Design review of a minibinder against a PsbP C-terminal domain-containing protein

The target was the PsbP C-terminal domain-containing protein from Chlamydiota bacterium.

Target sequence: MPYKKLLICLALICCSNLFAAKRNKADIPKVNHESEVVATEKPFALTPPKGWQYIKDKAQLPGKVELLFVGAGTTGQFTPSINLATEETLLPVEEYISLAKKYHESQGDTRCTPLGSLDTQAGPVQLLQIDRKTSWGDVRFIQASLINAGQAYVITATCLQKDFNSYCSPFFQTIQSFTIFGENARYGSE

Starting binder sequence: MKPEEKIKELFEEYRKKTENADEEEFFFFYVQFFGELIEELGANFEVAKEKLKELLKAYRESKQ

Modelled complex:
Amino acid sequence: MPYKKLLICLALICCSNLFAAKRNKADIPKVNHESEVVATEKPFALTPPKGWQYIKDKAQLPGKVELLFVGAGTTGQFTPSINLATEETLLPVEEYISLAKKYHESQGDTRCTPLGSLDTQAGPVQLLQIDRKTSWGDVRFIQASLINAGQAYVITATCLQKDFNSYCSPFFQTIQSFTIFGENARYGSE
Amino acid sequence: MKPEEKIKELFEEYRKKTENADEEEFFFFYVQFFGELIEELGANFEVAKEKLKELLKAYRESKQ
């Protein structure tokens, strides 16, 4: 189990599945803490696509997963999803991402593509596209990672590769909604 | 085909699929099961969450 502390977040990358939404664009910059999904222990928020169901009760979530969004209207095929997981880390973000990439590429049937960075309300996240052949079909994971004050925040959005054109916009809108609030909201300067 | 019987069949199907799964595989099935429950139960989202709790409990017990 100790070797899993760093790699659990990486393994959850592969486990994290979700979801479908043909949606209107979510308007993310609004300040509605009571209407947004907020983890109970940590001061952060992530806005699900419209109509998606969610679980925020940590007792119902395995591992280091804090939030799970599941698509509304999914029809007995592949269920797309978005999750947020956290773990403590002493690694700089570049090394964290490098280890994630190596982990995924060491598994057969997996291709990892860095996509650069994306600005969120919590600062820039680094994006990794992970394409994997599975028994459910060809799956795509979009993983957004940020390290802040010794915590890695990892958002993983999952759908079938063939459906990605339909989910791309809501996935990135949800990722862009990521914020850290309260007295710990900062840019990492001293 | 009664909804209660369908939910029972879905639960037993996923319980069997997950009994030897590691945590990574389990979470994958967990999400898929939730998706199928929502489809069968519609707006009865709380009942779906109760069935999820049952699956998670069964999985944790199988690992002891």

All structures and binding outcomes described here were predicted by a model, not measured.

The first variant applied E24→Q/F34→R/E39→D to helix 2 of the starting design, the initial template. Binder E24 had rested on target A11, F34 had covered target Q53, I55 and V70, and E39 had grazed the target's T74–G76 loop. Given these mutations, the model expected greatly diminished binding. It could not place the binder reliably, perhaps because arginine brought a charge onto a largely nonpolar patch.

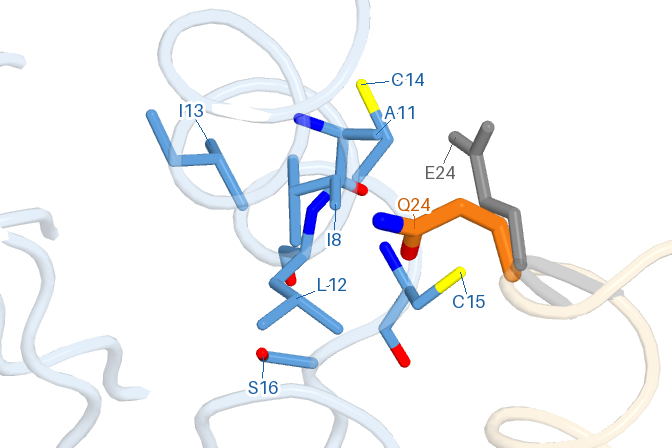
E24→Q overlaid on the template's pose, with the old side chain gray, the new one orange and target residues, including I8, A11 and L12, blue. Only one of the repeated predictions is pictured each time, with dashes for its possible hydrogen bonds; the text goes by what most predictions agree on, which may be fewer bonds.

In F28→W/V31→H/R60→W, binder F28 had lain against target F78 and W136, V31 against target L68, and R60 only just within reach of target A59 and L61. Predicted binding was much weaker than the template's. No dependable pose emerged, and the added bulk at 28 or 31 may have crowded the interface.

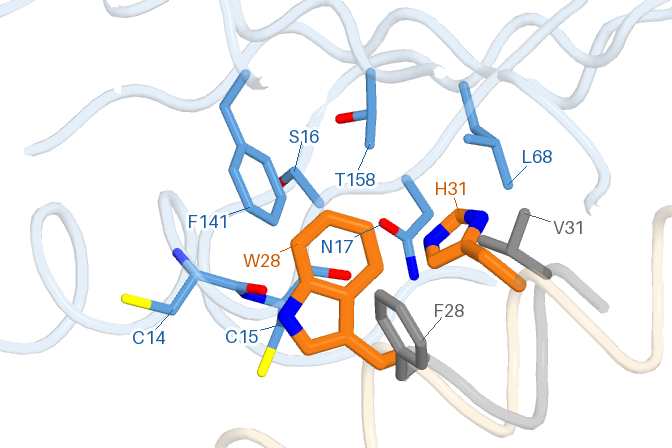
F28→W/V31→H overlaid on the template's pose, near target L68, F141 and T158.

Next came Q32→M/K49→Q. Binder Q32 had leaned on target T79 and hydrogen-bonded to its backbone, while K49 had brushed target Q60. With this pair, the modelled association seemed to deteriorate. The binder's placement became uncertain, possibly because a methionine side chain cannot replace glutamine's hydrogen bond.

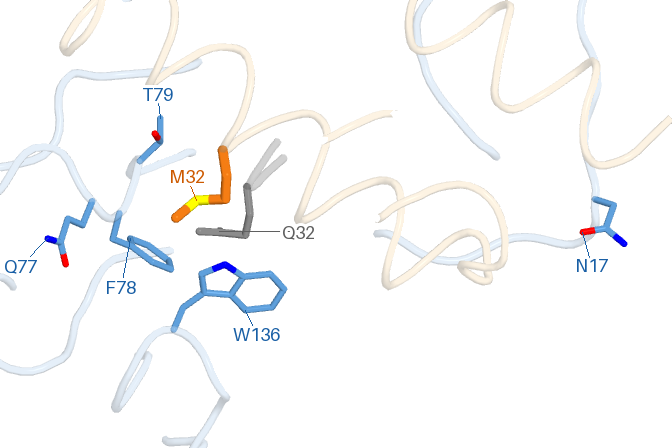
Q32→M beside target F78, T79 and W136.

Before F27→V/F28→M/K49→L, binder F27 had contacted target P62, V65 and L68, F28 had met target F78 and W136, and K49 had skimmed target Q60. The prediction was for far better binding, and this variant became the template. In a shifted pose, M28 added target V139 and F141 to its neighbours, V27 kept P62, and L49 found target I55. Binder F26 and Y30 settled onto P62 and V31 onto target T79, although F34 left I55. Trading rigid rings for smaller or more flexible side chains may have seated helix 2 better, but the new nonpolar contact at 49 could also have contributed.

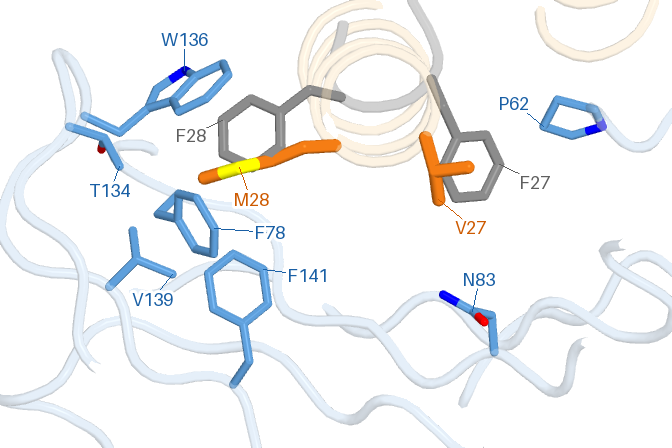
F27→V/F28→M among target P62, F78, W136, V139 and F141.

E39→R/L56→F changed binder E39, now against target A72, and L56, which reached from helix 3 to target Q60, L61 and P62. When evaluated, the pair hurt predicted binding badly. The binder moved, leaving F56 without a stable partner, V27 off P62 and R39 at the fringe of target T74 and G76. New contacts, including a salt bridge from binder D22 to target R132, apparently could not offset the looser hold on the Q60–P62 loop.

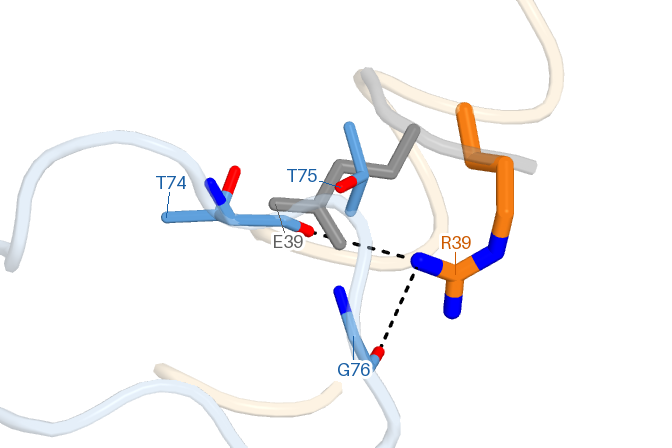
E39→R near target T74, T75 and G76, with the template overlaid on the new pose.

F45→Y/L56→G altered the same leucine along with binder F45, which had sat on target Q53. Given these changes, the model expected sharply diminished binding. Y45 hydrogen-bonded to the backbone of target Y54, but G56 made no lasting contact and binder M28 lost target V139. Glycine probably cost both the leucine's packing and some stability in helix 3.

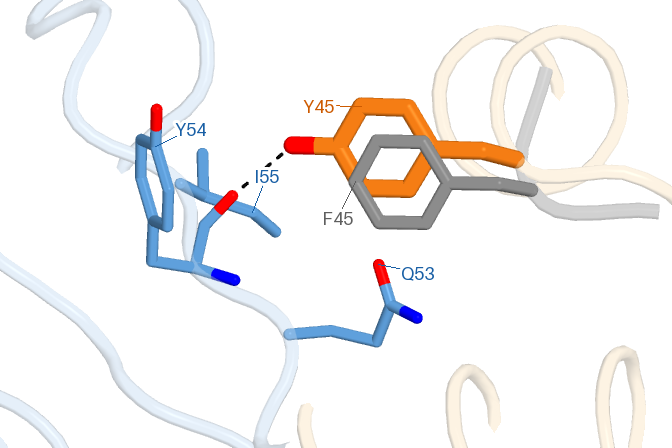
F45→Y beside target Q53, Y54 and I55.

In F26→V/Q32→F/L52→W, binder F26 had touched target P62, and L52 had grazed target I55. Binder Q32 had nestled among target F78, T79 and W136, bonded to the T79 backbone. The computed call was binding much weaker than the template's. Without a credible pose, the cause stayed open, though losing the glutamine's bond was again a candidate.

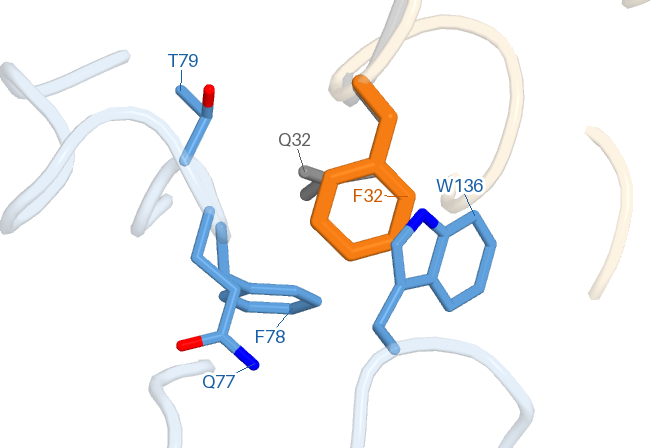
Q32→F overlaid on the template's pose, near target Q77, F78, T79 and W136.

F34→Y/L56→S replaced binder F34, on target V70, and L56, on the target's Q60–P62 loop. With these mutations, the predicted association deteriorated greatly. Y34 kept V70 and S56 bonded to the Q60 backbone, but the pose changed and binder M28 lost target V139 and F141. A small polar residue seemed a poor substitute for leucine, even with a hydrogen bond to offer.

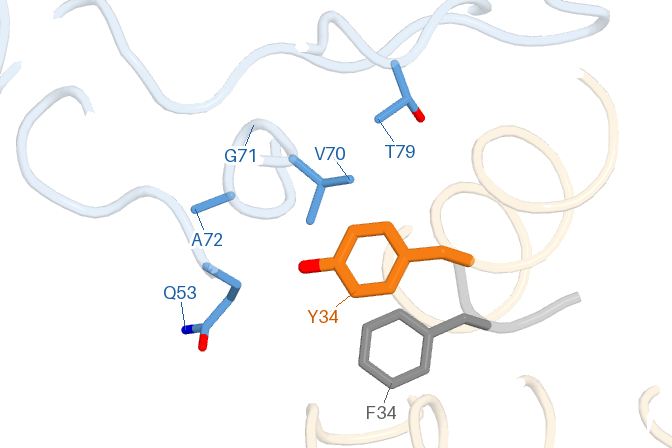
F34→Y near target Q53, V70 and A72.

In E40→D/F45→K, binder E40 had scarcely reached target G76, and F45 had rested on target Q53. The model's call was better binding, so both mutations entered the template. D40 stayed peripheral, K45 still lay along Q53, and binder M28 lost target V139 as the pose adjusted. Lysine may have suited this polar neighbour better than a phenyl ring, but the contacts did not clearly explain the gain.

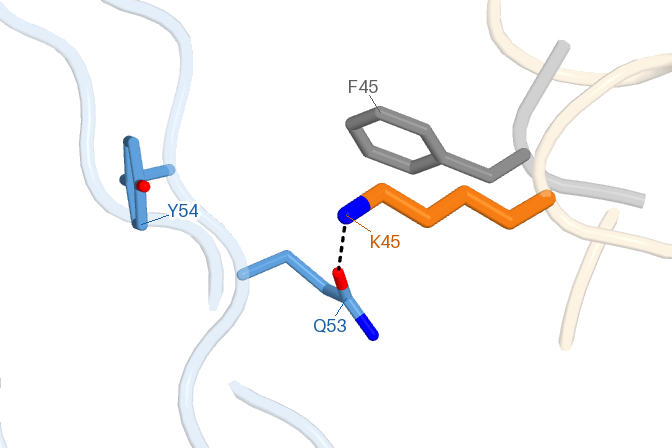
F45→K beside target Q53 and Y54.

V31→I/Q32→E changed adjacent binder residues. V31 had met target L68, T79 and S81, while Q32 had held the T79 backbone beside target F78 and W136. On evaluation, the pair severely hurt computed binding. I31 retained L68 and S81, but E32 lay against target L18 and F19 in a displaced pose. Binder M28 lost target F141 and T158, and L56 lost target L61. Glutamate lacks glutamine's hydrogen-bond donor, and its charge may have been unwelcome among the aromatic rings.

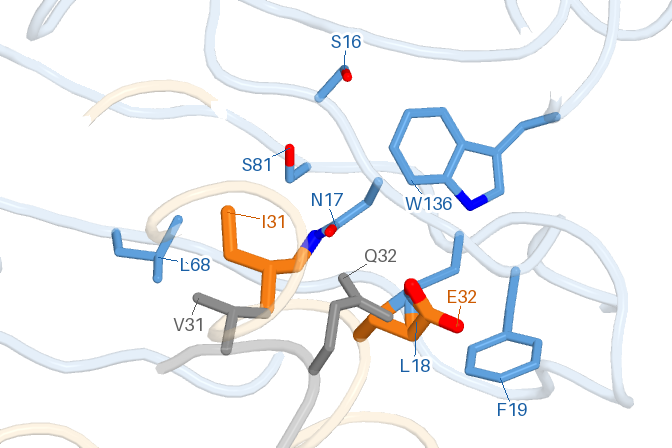
V31→I/Q32→E with target L18, F19, L68, S81 and W136.

Before F26→L/K53→L, binder F26 had leaned on target P62 and K53 on target Q60. Given the two leucines, the model expected diminished binding. L26 kept P62, but L53 only skirted target A59 and Q60. As the binder moved, its M28 exchanged target T158 for V139, and its R60 lost a hydrogen bond to the backbone of target L61. Reduced contact with that loop was a plausible cause.

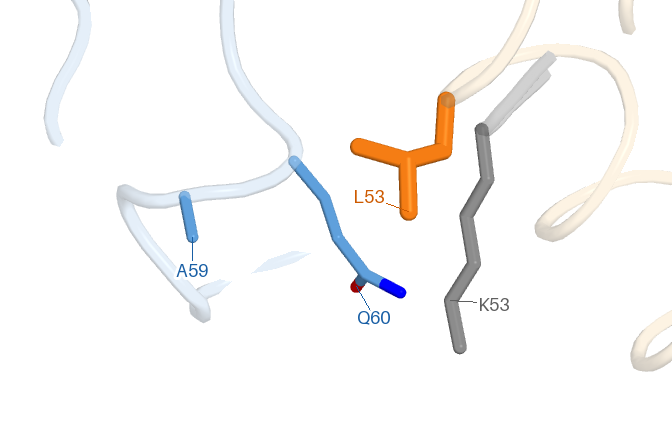
K53→L beside target A59 and Q60.

V31→L/E39→A replaced binder V31, against target L68, T79 and S81, and E39, by then only glancing off target A72. Binding was predicted to be greatly weakened relative to the template. The model found no convincing arrangement. As with histidine and isoleucine, a residue larger than valine may not have fitted at 31.

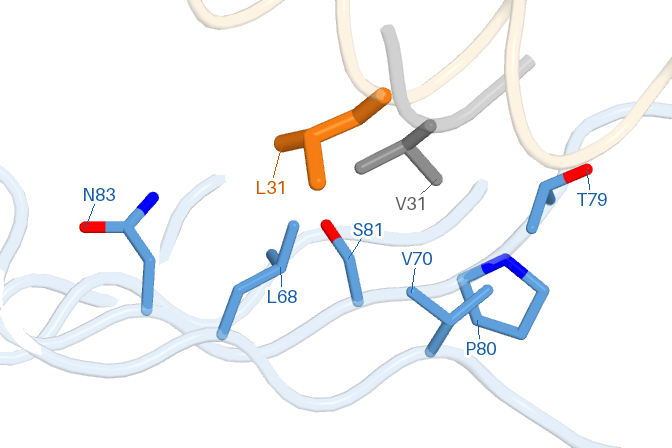
V31→L among target L68, V70, T79 and S81.

F26→W/E39→K revisited binder F26, on target P62, and E39, at the edge of target A72. With these mutations, the modelled association seemed to worsen. W26 stayed on P62, while K39 met target G73 and hydrogen-bonded to target T79. The pose shifted, and binder D22 formed a salt bridge with target R132. However, binder M28 lost target T158 and R60 lost its bond to target L61, which may have outweighed the gains.

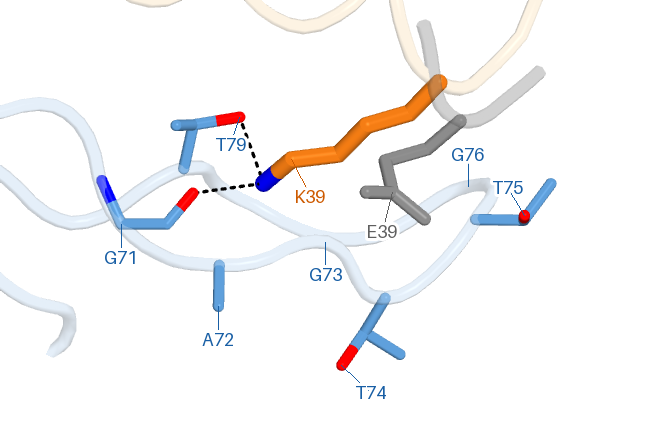
E39→K beside target G71–G76 and T79.

In V31→S/E39→N, the outgoing binder residues were again the valine on target L68, T79 and S81 and the glutamate near target A72. The predicted call was better binding, and this variant became the template. S31 only lightly touched target L68, V70 and S81, while N39 lay against A72 and hydrogen-bonded to the backbones of target G71 and G73. In the new pose, binder E24 formed a salt bridge with target R132, V27 reached target V65, and F34 regained target I55. The short amide probably matched the loop backbone, and serine may have given the helix room to settle, though neither was tested alone.

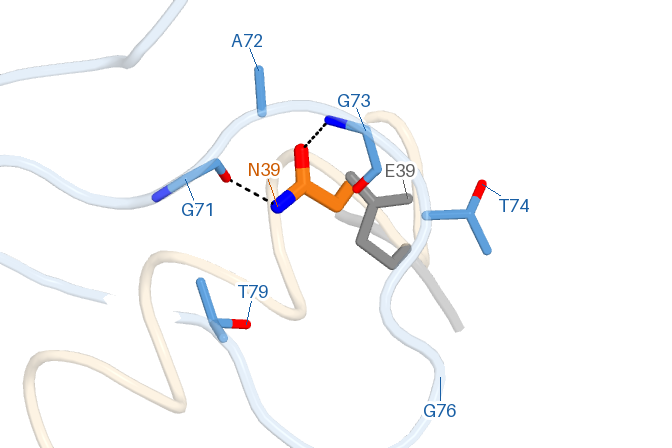
E39→N beside target G71, A72 and G73.

F29→L/N39→E/K45→F changed binder F29, on target W136, N39, bonded to target G71 and G73, and K45, now bonded to the backbone of target Y54. Evaluated together, they did considerable harm to predicted binding. L29 kept W136 and E39 touched target A72, but the backbone bonds from 39 and 45 disappeared, and binder M28 lost target T158. This suggested that those polar contacts mattered, without separating their contributions.

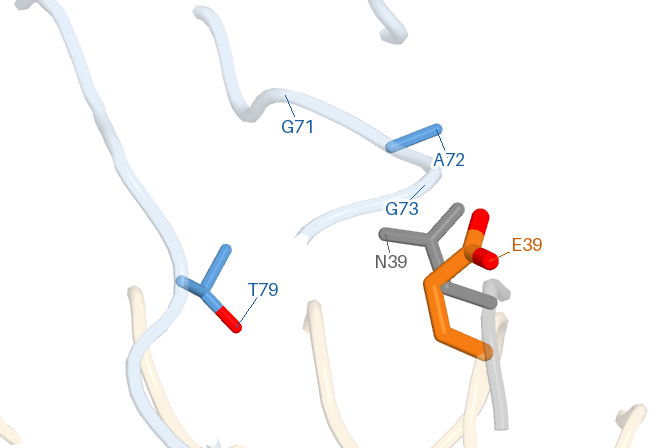
N39→E near target G71, A72, G73 and T79.

Before G35→Y/L49→T, binder G35 had made only faint contact with target V70 and T79, and L49 had rested on target I55. Given this pair, the model expected greatly diminished binding. Y35 met target T74 and T79, and T49 contacted target Q60 instead of I55. Binder V27 lost target P62 and V65, while Q32 gained a hydrogen bond to T79 but no longer packed against it. Tyrosine may have crowded the helix face, and threonine probably gave up useful nonpolar contact.

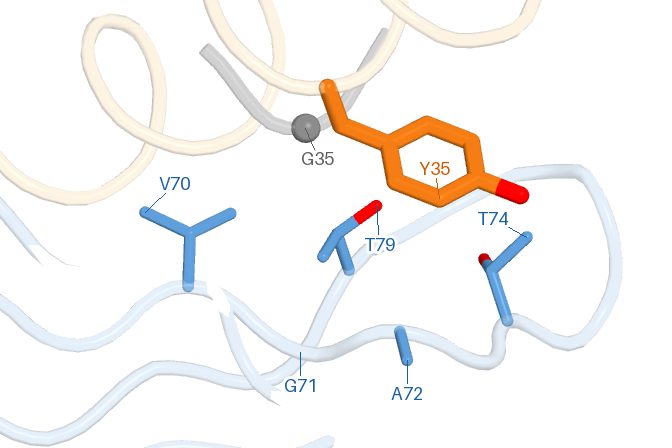
G35→Y among target V70, A72, T74 and T79.

The best design overall was the template obtained with V31→S/E39→N. It carried F27→V/F28→M/V31→S/E39→N/E40→D/F45→K/K49→L and was predicted to bind far better than the starting design, with a confidently modelled interface.

Final binder sequence: MKPEEKIKELFEEYRKKTENADEEEFVMFYSQFFGELINDLGANKEVALEKLKELLKAYRESKQ

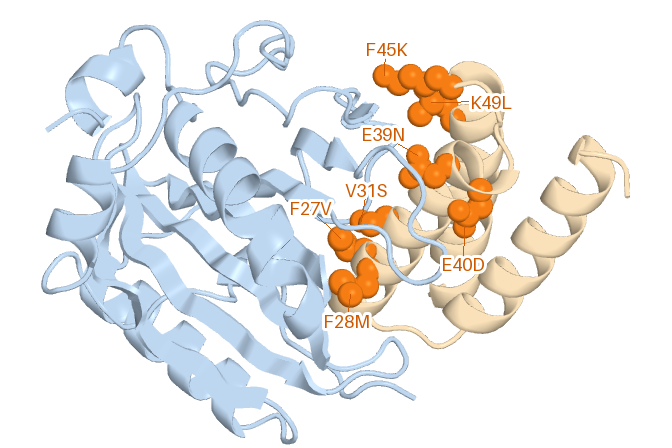
The final complex, with the target pale blue, the binder pale orange and side chains that differ from the start as orange spheres.

The predictions favored a binder that laid helix 2 across the target's strands and adjoining loops, with modest nonpolar side chains at 27 and 28. Binder M28 fitted among target F78, W136, F141 and T158, with F29 also on W136. Binder F26, V27 and Y30 gathered around target P62, while F34, I38 and L49 covered the strand bearing target Q53 and I55. On helix 3, leucine at 56 held the target's Q60–P62 loop, and variants with an aromatic, a polar residue or glycine there all fared far worse.

The favored polar groups mostly addressed the target's backbone: binder Q32 to target T79, N39 to G71 and G73, K45 to Y54, Y30 to Q60, and R60 to L61. Because mutations always came in groups, the preferences at single positions remained inferences. Within that limit, the predictions favored keeping neutral amides at binder positions 32 and 39 and lysine at 45, and avoiding anything larger than valine at 31, a charge at 34, bulk at 35, or new contacts bought at the expense of the hold on the target's Q60–P62 loop.